Researcher: What surface does this nanobody cover on its target, the DUF3368 domain-containing protein from Salinibacter ruber?

The target sequence is MTVVCDTSPLLLLARADRLHLLCALYSTVVVPDDVLQEIRVQQDTPARDIQAYTEHPHVQRMEARDEMLREVEETMGAGERAAIAIARDLGADLVVLDDERGRKEARRHGLNVTGATGVLIEAKERALVSSMRSELDRLVEAGLWIDEGRPAGRPCDRVLREYGE

The starting binder is EVQLVESGGGLVQPGGSLTLSCAASGFTVSTATMAWYRQAPGKKRELVAGIGKKGTPDYMDSVKGRFTISRDNAKNSVYLQMNSLRAEDTAVYYCAAFAFTGFGFGIYWGQGTLVTVSS

Predicted starting complex, target first:
Amino acid sequence: MTVVCDTSPLLLLARADRLHLLCALYSTVVVPDDVLQEIRVQQDTPARDIQAYTEHPHVQRMEARDEMLREVEETMGAGERAAIAIARDLGADLVVLDDERGRKEARRHGLNVTGATGVLIEAKERALVSSMRSELDRLVEAGLWIDEGRPAGRPCDRVLREYGE
Amino acid sequence: EVQLVESGGGLVQPGGSLTLSCAASGFTVSTATMAWYRQAPGKKRELVAGIGKKGTPDYMDSVKGRFTISRDNAKNSVYLQMNSLRAEDTAVYYCAAFAFTGFGFGIYWGQGTLVTVSS
């Protein structure tokens, strides 16, 4: 199974010490050059971990072709646009995006979409992790931001309802 | 070829202790995420403890404070120190490695070692 990853899921999983789950679940992980450039700007430990991670043979670095980029909504970030363009160009099985606009655009292009939480759900289904609550709390501590109204539910509860389908 | 060989399982009384060992070959444990999983009869396999490249351990809630995962890079081995054992800790314990093999990433499993906690 081949997946194309955006910046946010890579950073979240690295901060949560769960980056290994991507490789455990997916045989080929593609990281767009634009995503790598966004990560290099961070110059912190998670960014260095991701850079080391992309040196492994199962991780492919790719540049989006201009023809494919022109078909993607221009108002999104460069990493998101590149991920969608590359996923279409390769016929990738999945694109890993956390932002709602990026996910919507990917679906408009007929792509299957997941996010950092979807990676954890798949890991739970494969018995690689034991508690979704614990794993989501770990992602929230790593910086997973969920735009939801309060007073009801916790952010992890809302995300479970949205990604647990 | 990657191999993981567990040892140290056995019968122990409640409140007792065991040390499980996992000897690895075919890769270097310091370059991998290593974990202990367990499976009781009729139940799903569950993550017990993990240790990543950074060496910071992680534990499931029910074993926190009782179990300790450690890594010995010189012996290319991972250990699980199990203290204050309870009947609910009875399971087959599996060592697992999330490791690169030169052509890709793999999850490697040992054959398991049985831990029985019974009076």

Modeller: It covers a patch of helices and loops where nonpolar and aromatic side chains lie beside charged ones. The structures and binding effects are all predictions, so experiments might show something different.

Researcher: In the binder's CDR3, Phe100 rests against target His56. Does changing phenylalanine 100 to leucine help, hurt, or make no difference?

Modeller: It hurts predicted binding badly, and no reliable pose emerges. Leucine may be a poor substitute for a flat ring against histidine. The starting binder remains the working design.

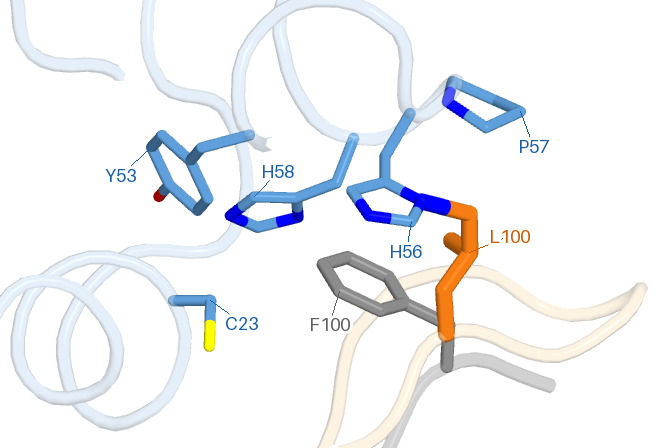
Phenylalanine 100 to leucine, with the old side chain gray, the new one orange, and target residues including Cys23, Tyr53 and His56 blue. Here and below, any dashes link polar atoms that lie close in one sampled model; a bond that most other predictions lack is treated as absent in the text.

Researcher: Thr33 in CDR1 contacts target His20. Is threonine 33 to glutamine affinity-enhancing, affinity-reducing or affinity-neutral?

Modeller: Affinity-reducing, in the predictions. The binder cannot be placed with confidence, perhaps because glutamine is too long for the space beside His20.

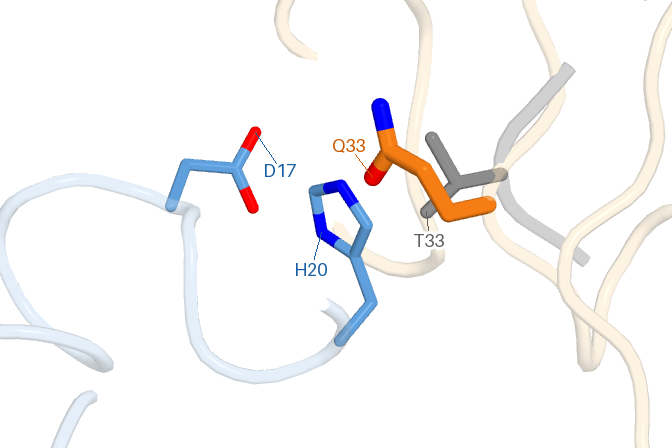
Threonine 33 to glutamine, with target Asp17 and His20.

Researcher: Phe103 in CDR3 has no consistent contact with the target. Is phenylalanine 103 to glutamate likely to harm binding?

Modeller: No, it is predicted to be beneficial, and this becomes the working design. Glu103 has no consistent partner either, though binder Lys54 now meets target Asp17. The contacts do not clearly explain the gain.

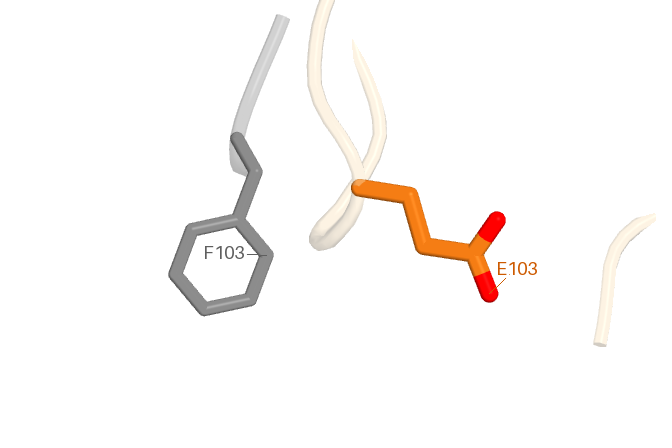
Phenylalanine 103 to glutamate, with the old binder laid onto the new pose and no target residue near enough to draw.

Researcher: Phe98 in CDR3 lies against target His20, Ala24 and Leu128. Is binding gained or reduced with phenylalanine 98 to tyrosine?

Modeller: Predicted binding is greatly reduced, with no dependable pose. The added hydroxyl may crowd this largely nonpolar spot or be buried without a partner.

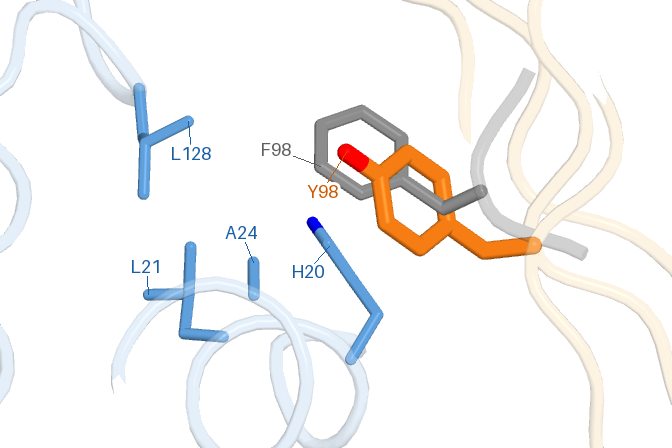
Phenylalanine 98 to tyrosine, with target His20, Ala24 and Leu128.

Researcher: Pro57 in the binder's CDR2 makes no lasting target contact. How would you rate proline 57 to leucine?

Modeller: It helps predicted binding greatly and joins the working design. The pose shifts, and the Leu57 backbone hydrogen-bonds to target Arg138. Binder Thr33 gains a hydrogen bond to target His20, and framework Leu47 settles against target Ser130. Framework Tyr37 leaves target Leu128 to bond with the neighbouring Ala127 backbone, while binder Arg45 loses its bond to the backbone of target Arg126. Removing proline's constraint probably lets the binder seat differently.

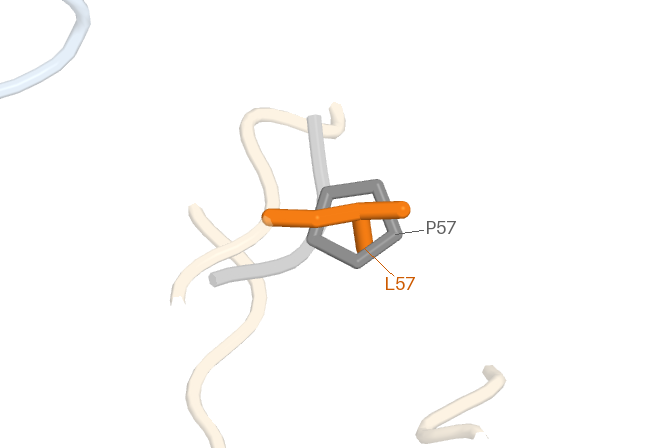
Proline 57 to leucine, with the old binder laid onto the new pose and no target residue near enough to draw.

Researcher: Phe105 in CDR3 covers target Cys23, Ala24 and His58. How would you categorise phenylalanine 105 to methionine?

Modeller: As affinity-reducing, by prediction. Met105 keeps only the Cys23 contact, suggesting that a slender, flexible chain cannot cover what the ring does.

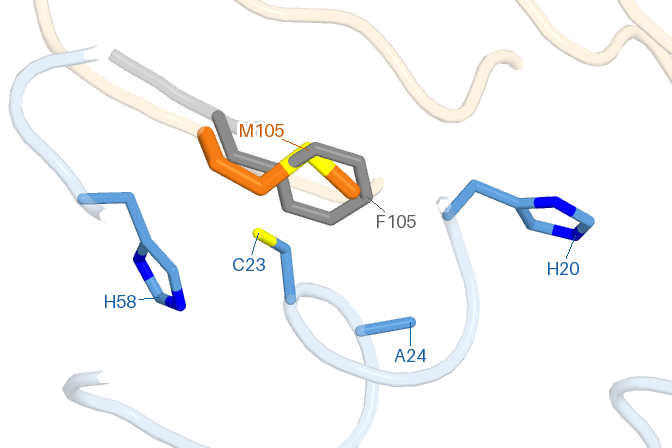
Phenylalanine 105 to methionine, with target Cys23, Ala24 and His58.

Researcher: Thr56 in CDR2 touches target Asp17 and Arg138, and hydrogen-bonds to Asp17 through both backbone and side chain. Is threonine 56 to glutamate likely to be harmful?

Modeller: Yes, it is expected to be very harmful, and no trustworthy pose appears. A likely cause is that it replaces a hydroxyl donor with a negative charge beside the negative Asp17.

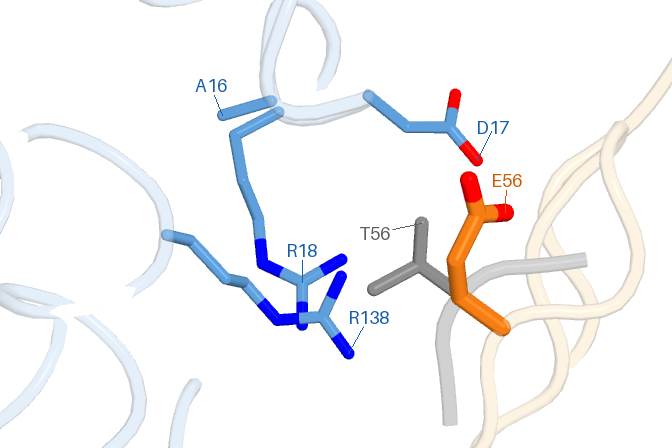
Threonine 56 to glutamate, with target Asp17 and Arg138.

Researcher: Gly52 in CDR2 just grazes target Asp17. Is binding gained or reduced with glycine 52 to proline?

Modeller: Sharply reduced in the predictions, with the binder's placement uncertain. Proline restricts the backbone and may distort the loop that faces Asp17.

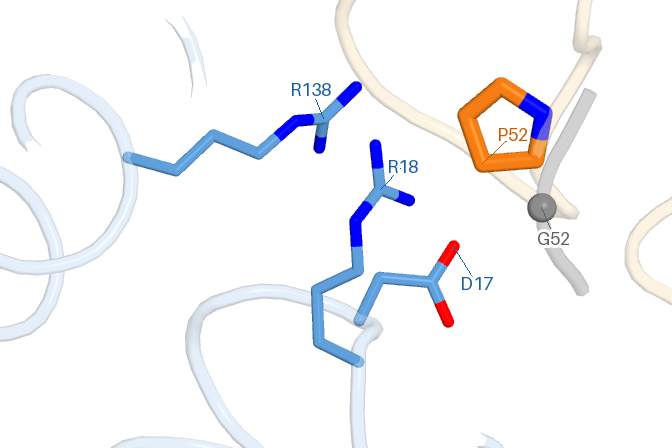
Glycine 52 to proline, with target Asp17, Arg18 and Arg138.

Researcher: Back at binder Thr56, with its hydrogen bonds to target Asp17, does threonine 56 to tyrosine help, hurt, or do neither?

Modeller: It hurts modelled binding severely. Tyr56 lies against target Ala16, Asp17 and Arg138, but its hydrogen bonds to Asp17 are gone, as is the bond from binder Leu57 to Arg138. Together with glutamate, this suggests that the site needs a small hydrogen-bond donor.

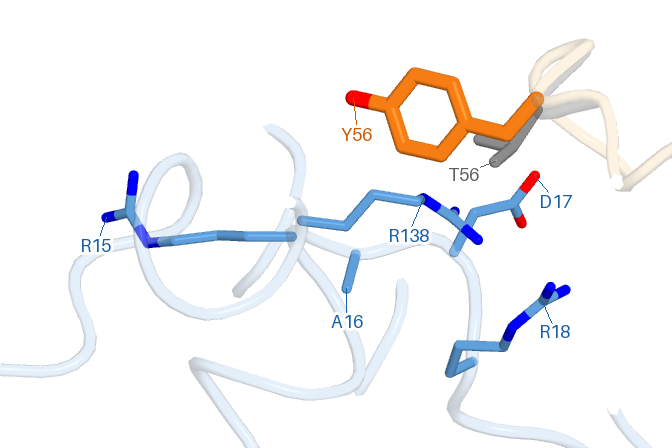
Threonine 56 to tyrosine, with target Ala16, Asp17 and Arg138.

Researcher: In the working design, binder Phe98 contacts target His20 and Leu128. Does phenylalanine 98 to leucine enhance affinity, reduce it, or count as neutral?

Modeller: It is computed to be about neutral, so Phe98 stays. Leu98 touches only His20, which binder Phe105 now also reaches. A sizeable nonpolar side chain seems sufficient here, even without a ring.

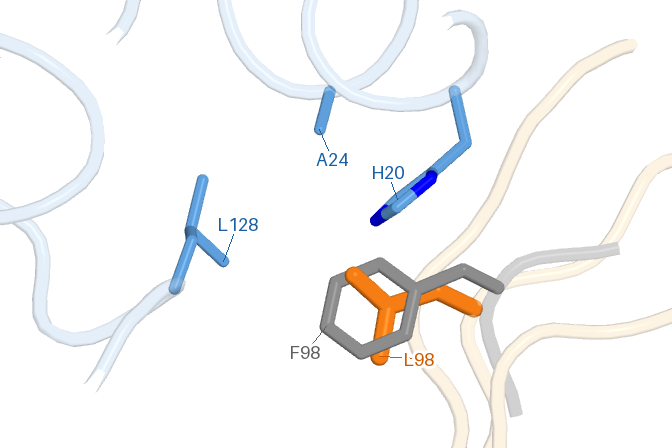
Phenylalanine 98 to leucine, with target His20, Ala24 and Leu128.

Researcher: Binder Phe105 still spans target Cys23, Ala24 and His58. Is phenylalanine 105 to isoleucine likely to harm binding?

Modeller: Yes, the predicted harm is large. Ile105 keeps Cys23 and His58 but loses Ala24, and a new hydrogen bond from binder Asp58 to target Ser130 does not compensate. As with methionine, being nonpolar appears insufficient without the ring's breadth.

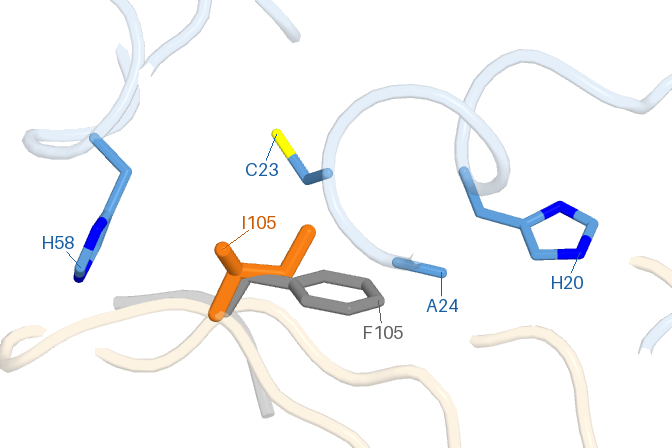
Phenylalanine 105 to isoleucine, with target Cys23, Ala24 and His58.

Researcher: Lys54 in CDR2 forms a salt bridge with target Asp49 and a hydrogen bond to the backbone of target Ala14. It also touches target Asp17 and bonds to it through its own backbone. Is binding gained or reduced with lysine 54 to tyrosine?

Modeller: Gained, according to the predictions, and the substitution is carried forward. Tyr54 keeps both Asp17 interactions, lies against target Pro46 and Asp49, and hydrogen-bonds to Asp49. Binder Lys53 takes over the salt bridge and binder Ile107 gains contact with target Ala24, although binder Leu57 loses its bond to target Arg138. The ring probably adds packing while the neighbouring lysine preserves the charge pairing.

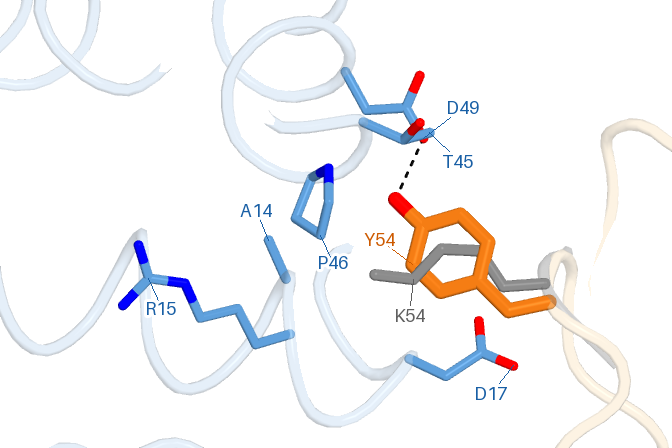
Lysine 54 to tyrosine, with target Ala14, Asp17, Pro46 and Asp49.

Researcher: Binder Phe98 now meets target His20, Ala24 and Leu128. How would you rate phenylalanine 98 to serine?

Modeller: It hurts predicted binding greatly. Ser98 only brushes His20, binder Tyr54 loses target Pro46, and binder Phe105 loses target His58. Serine is probably too small and polar to fill the space that phenylalanine or leucine occupies.

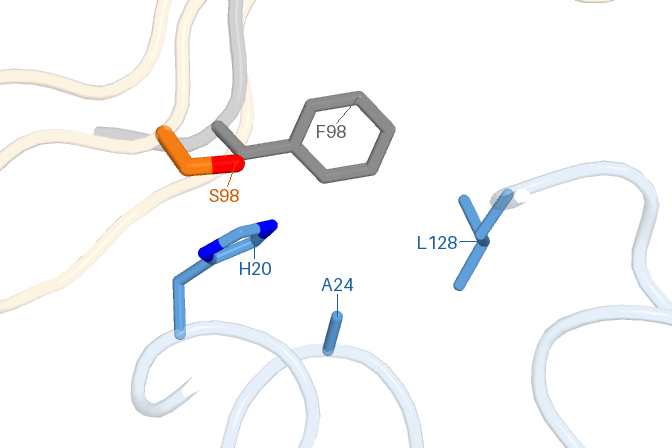
Phenylalanine 98 to serine, with target His20, Ala24 and Leu128.

Researcher: Tyr59 in CDR2 makes only glancing contact with target Ser130. Which affinity category fits tyrosine 59 to leucine?

Modeller: Roughly affinity-neutral, as modelled, so Tyr59 stays. The Leu59 backbone hydrogen-bonds to Ser130, and binder Leu57 regains its bond to target Arg138. The contacts leave it unclear why these bring no gain.

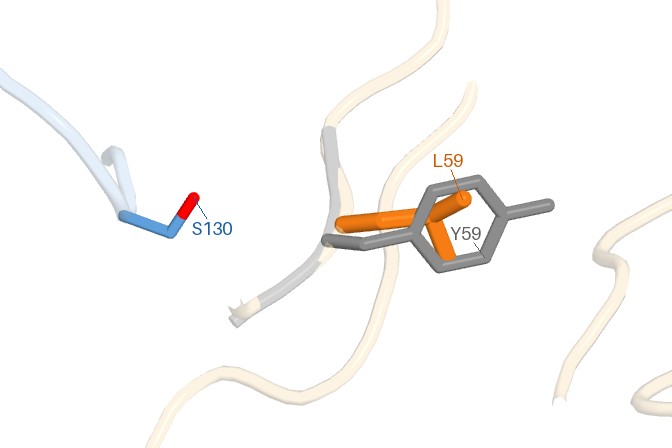
Tyrosine 59 to leucine, with target Ser130.

Researcher: Ile107 in CDR3 sits against target Ala24. Is isoleucine 107 to tryptophan likely to be harmful?

Modeller: Yes, it is predicted to weaken binding. Trp107 contacts target Leu128 instead, while binder Phe98 loses Leu128 and gains target Cys23. Binder Phe100 loses target Cys23 and Tyr53, and binder Phe105 picks up target Tyr53 and His56. The bulky ring seems to push its neighbours into a poorer arrangement.

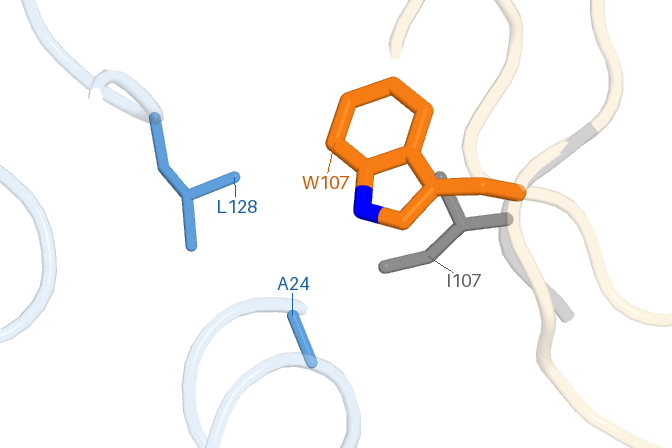
Isoleucine 107 to tryptophan, with target Ala24 and Leu128.

Researcher: Which design ranks highest overall?

Modeller: The one combining phenylalanine 103 to glutamate, proline 57 to leucine and lysine 54 to tyrosine. Its predicted binding is far better than the starting binder's, and its interface is modelled with confidence.

Its sequence is EVQLVESGGGLVQPGGSLTLSCAASGFTVSTATMAWYRQAPGKKRELVAGIGKYGTLDYMDSVKGRFTISRDNAKNSVYLQMNSLRAEDTAVYYCAAFAFTGEGFGIYWGQGTLVTVSS

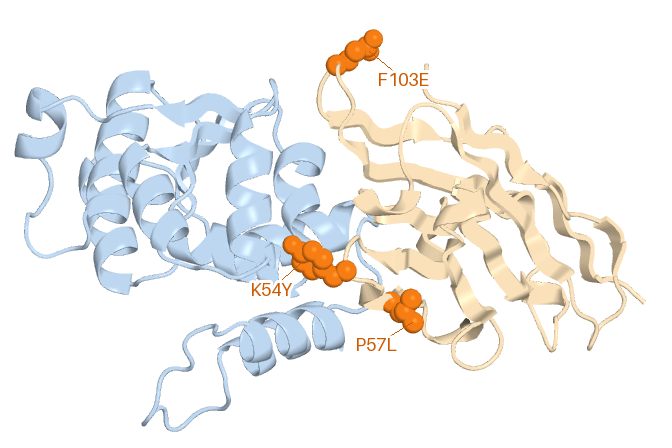
The whole final complex, with the target pale blue, the binder pale orange and the side chains that differ from the start as orange spheres.

Researcher: What does this target want from a binder?

Modeller: The predictions favor a polar grip from CDR2 and nonpolar packing from CDR3. In CDR2, the backbone of residues 53 to 56 and the Thr56 hydroxyl hold target Asp17. Binder Lys53 and Tyr54 engage target Asp49, and binder Asp58 pairs with target Arg18. Leucine is preferred to proline at binder position 57, probably for backbone freedom, since its bond to target Arg138 is absent from the final design.

In CDR3, they favor phenylalanine at 100 and 105, over the target surface around Cys23, His56 and His58. Binder position 98 takes phenylalanine or leucine against target His20, which the compact binder Thr33 also holds. Isoleucine suits binder position 107, and glutamate outranks phenylalanine at 103 without a steady contact of its own.

On the binder, the predictions argue against proline at 52 or 57, glutamine at 33, bulky or acidic residues at 56, hydroxyl-bearing residues at 98, loss of the rings at 100 and 105, and tryptophan at 107.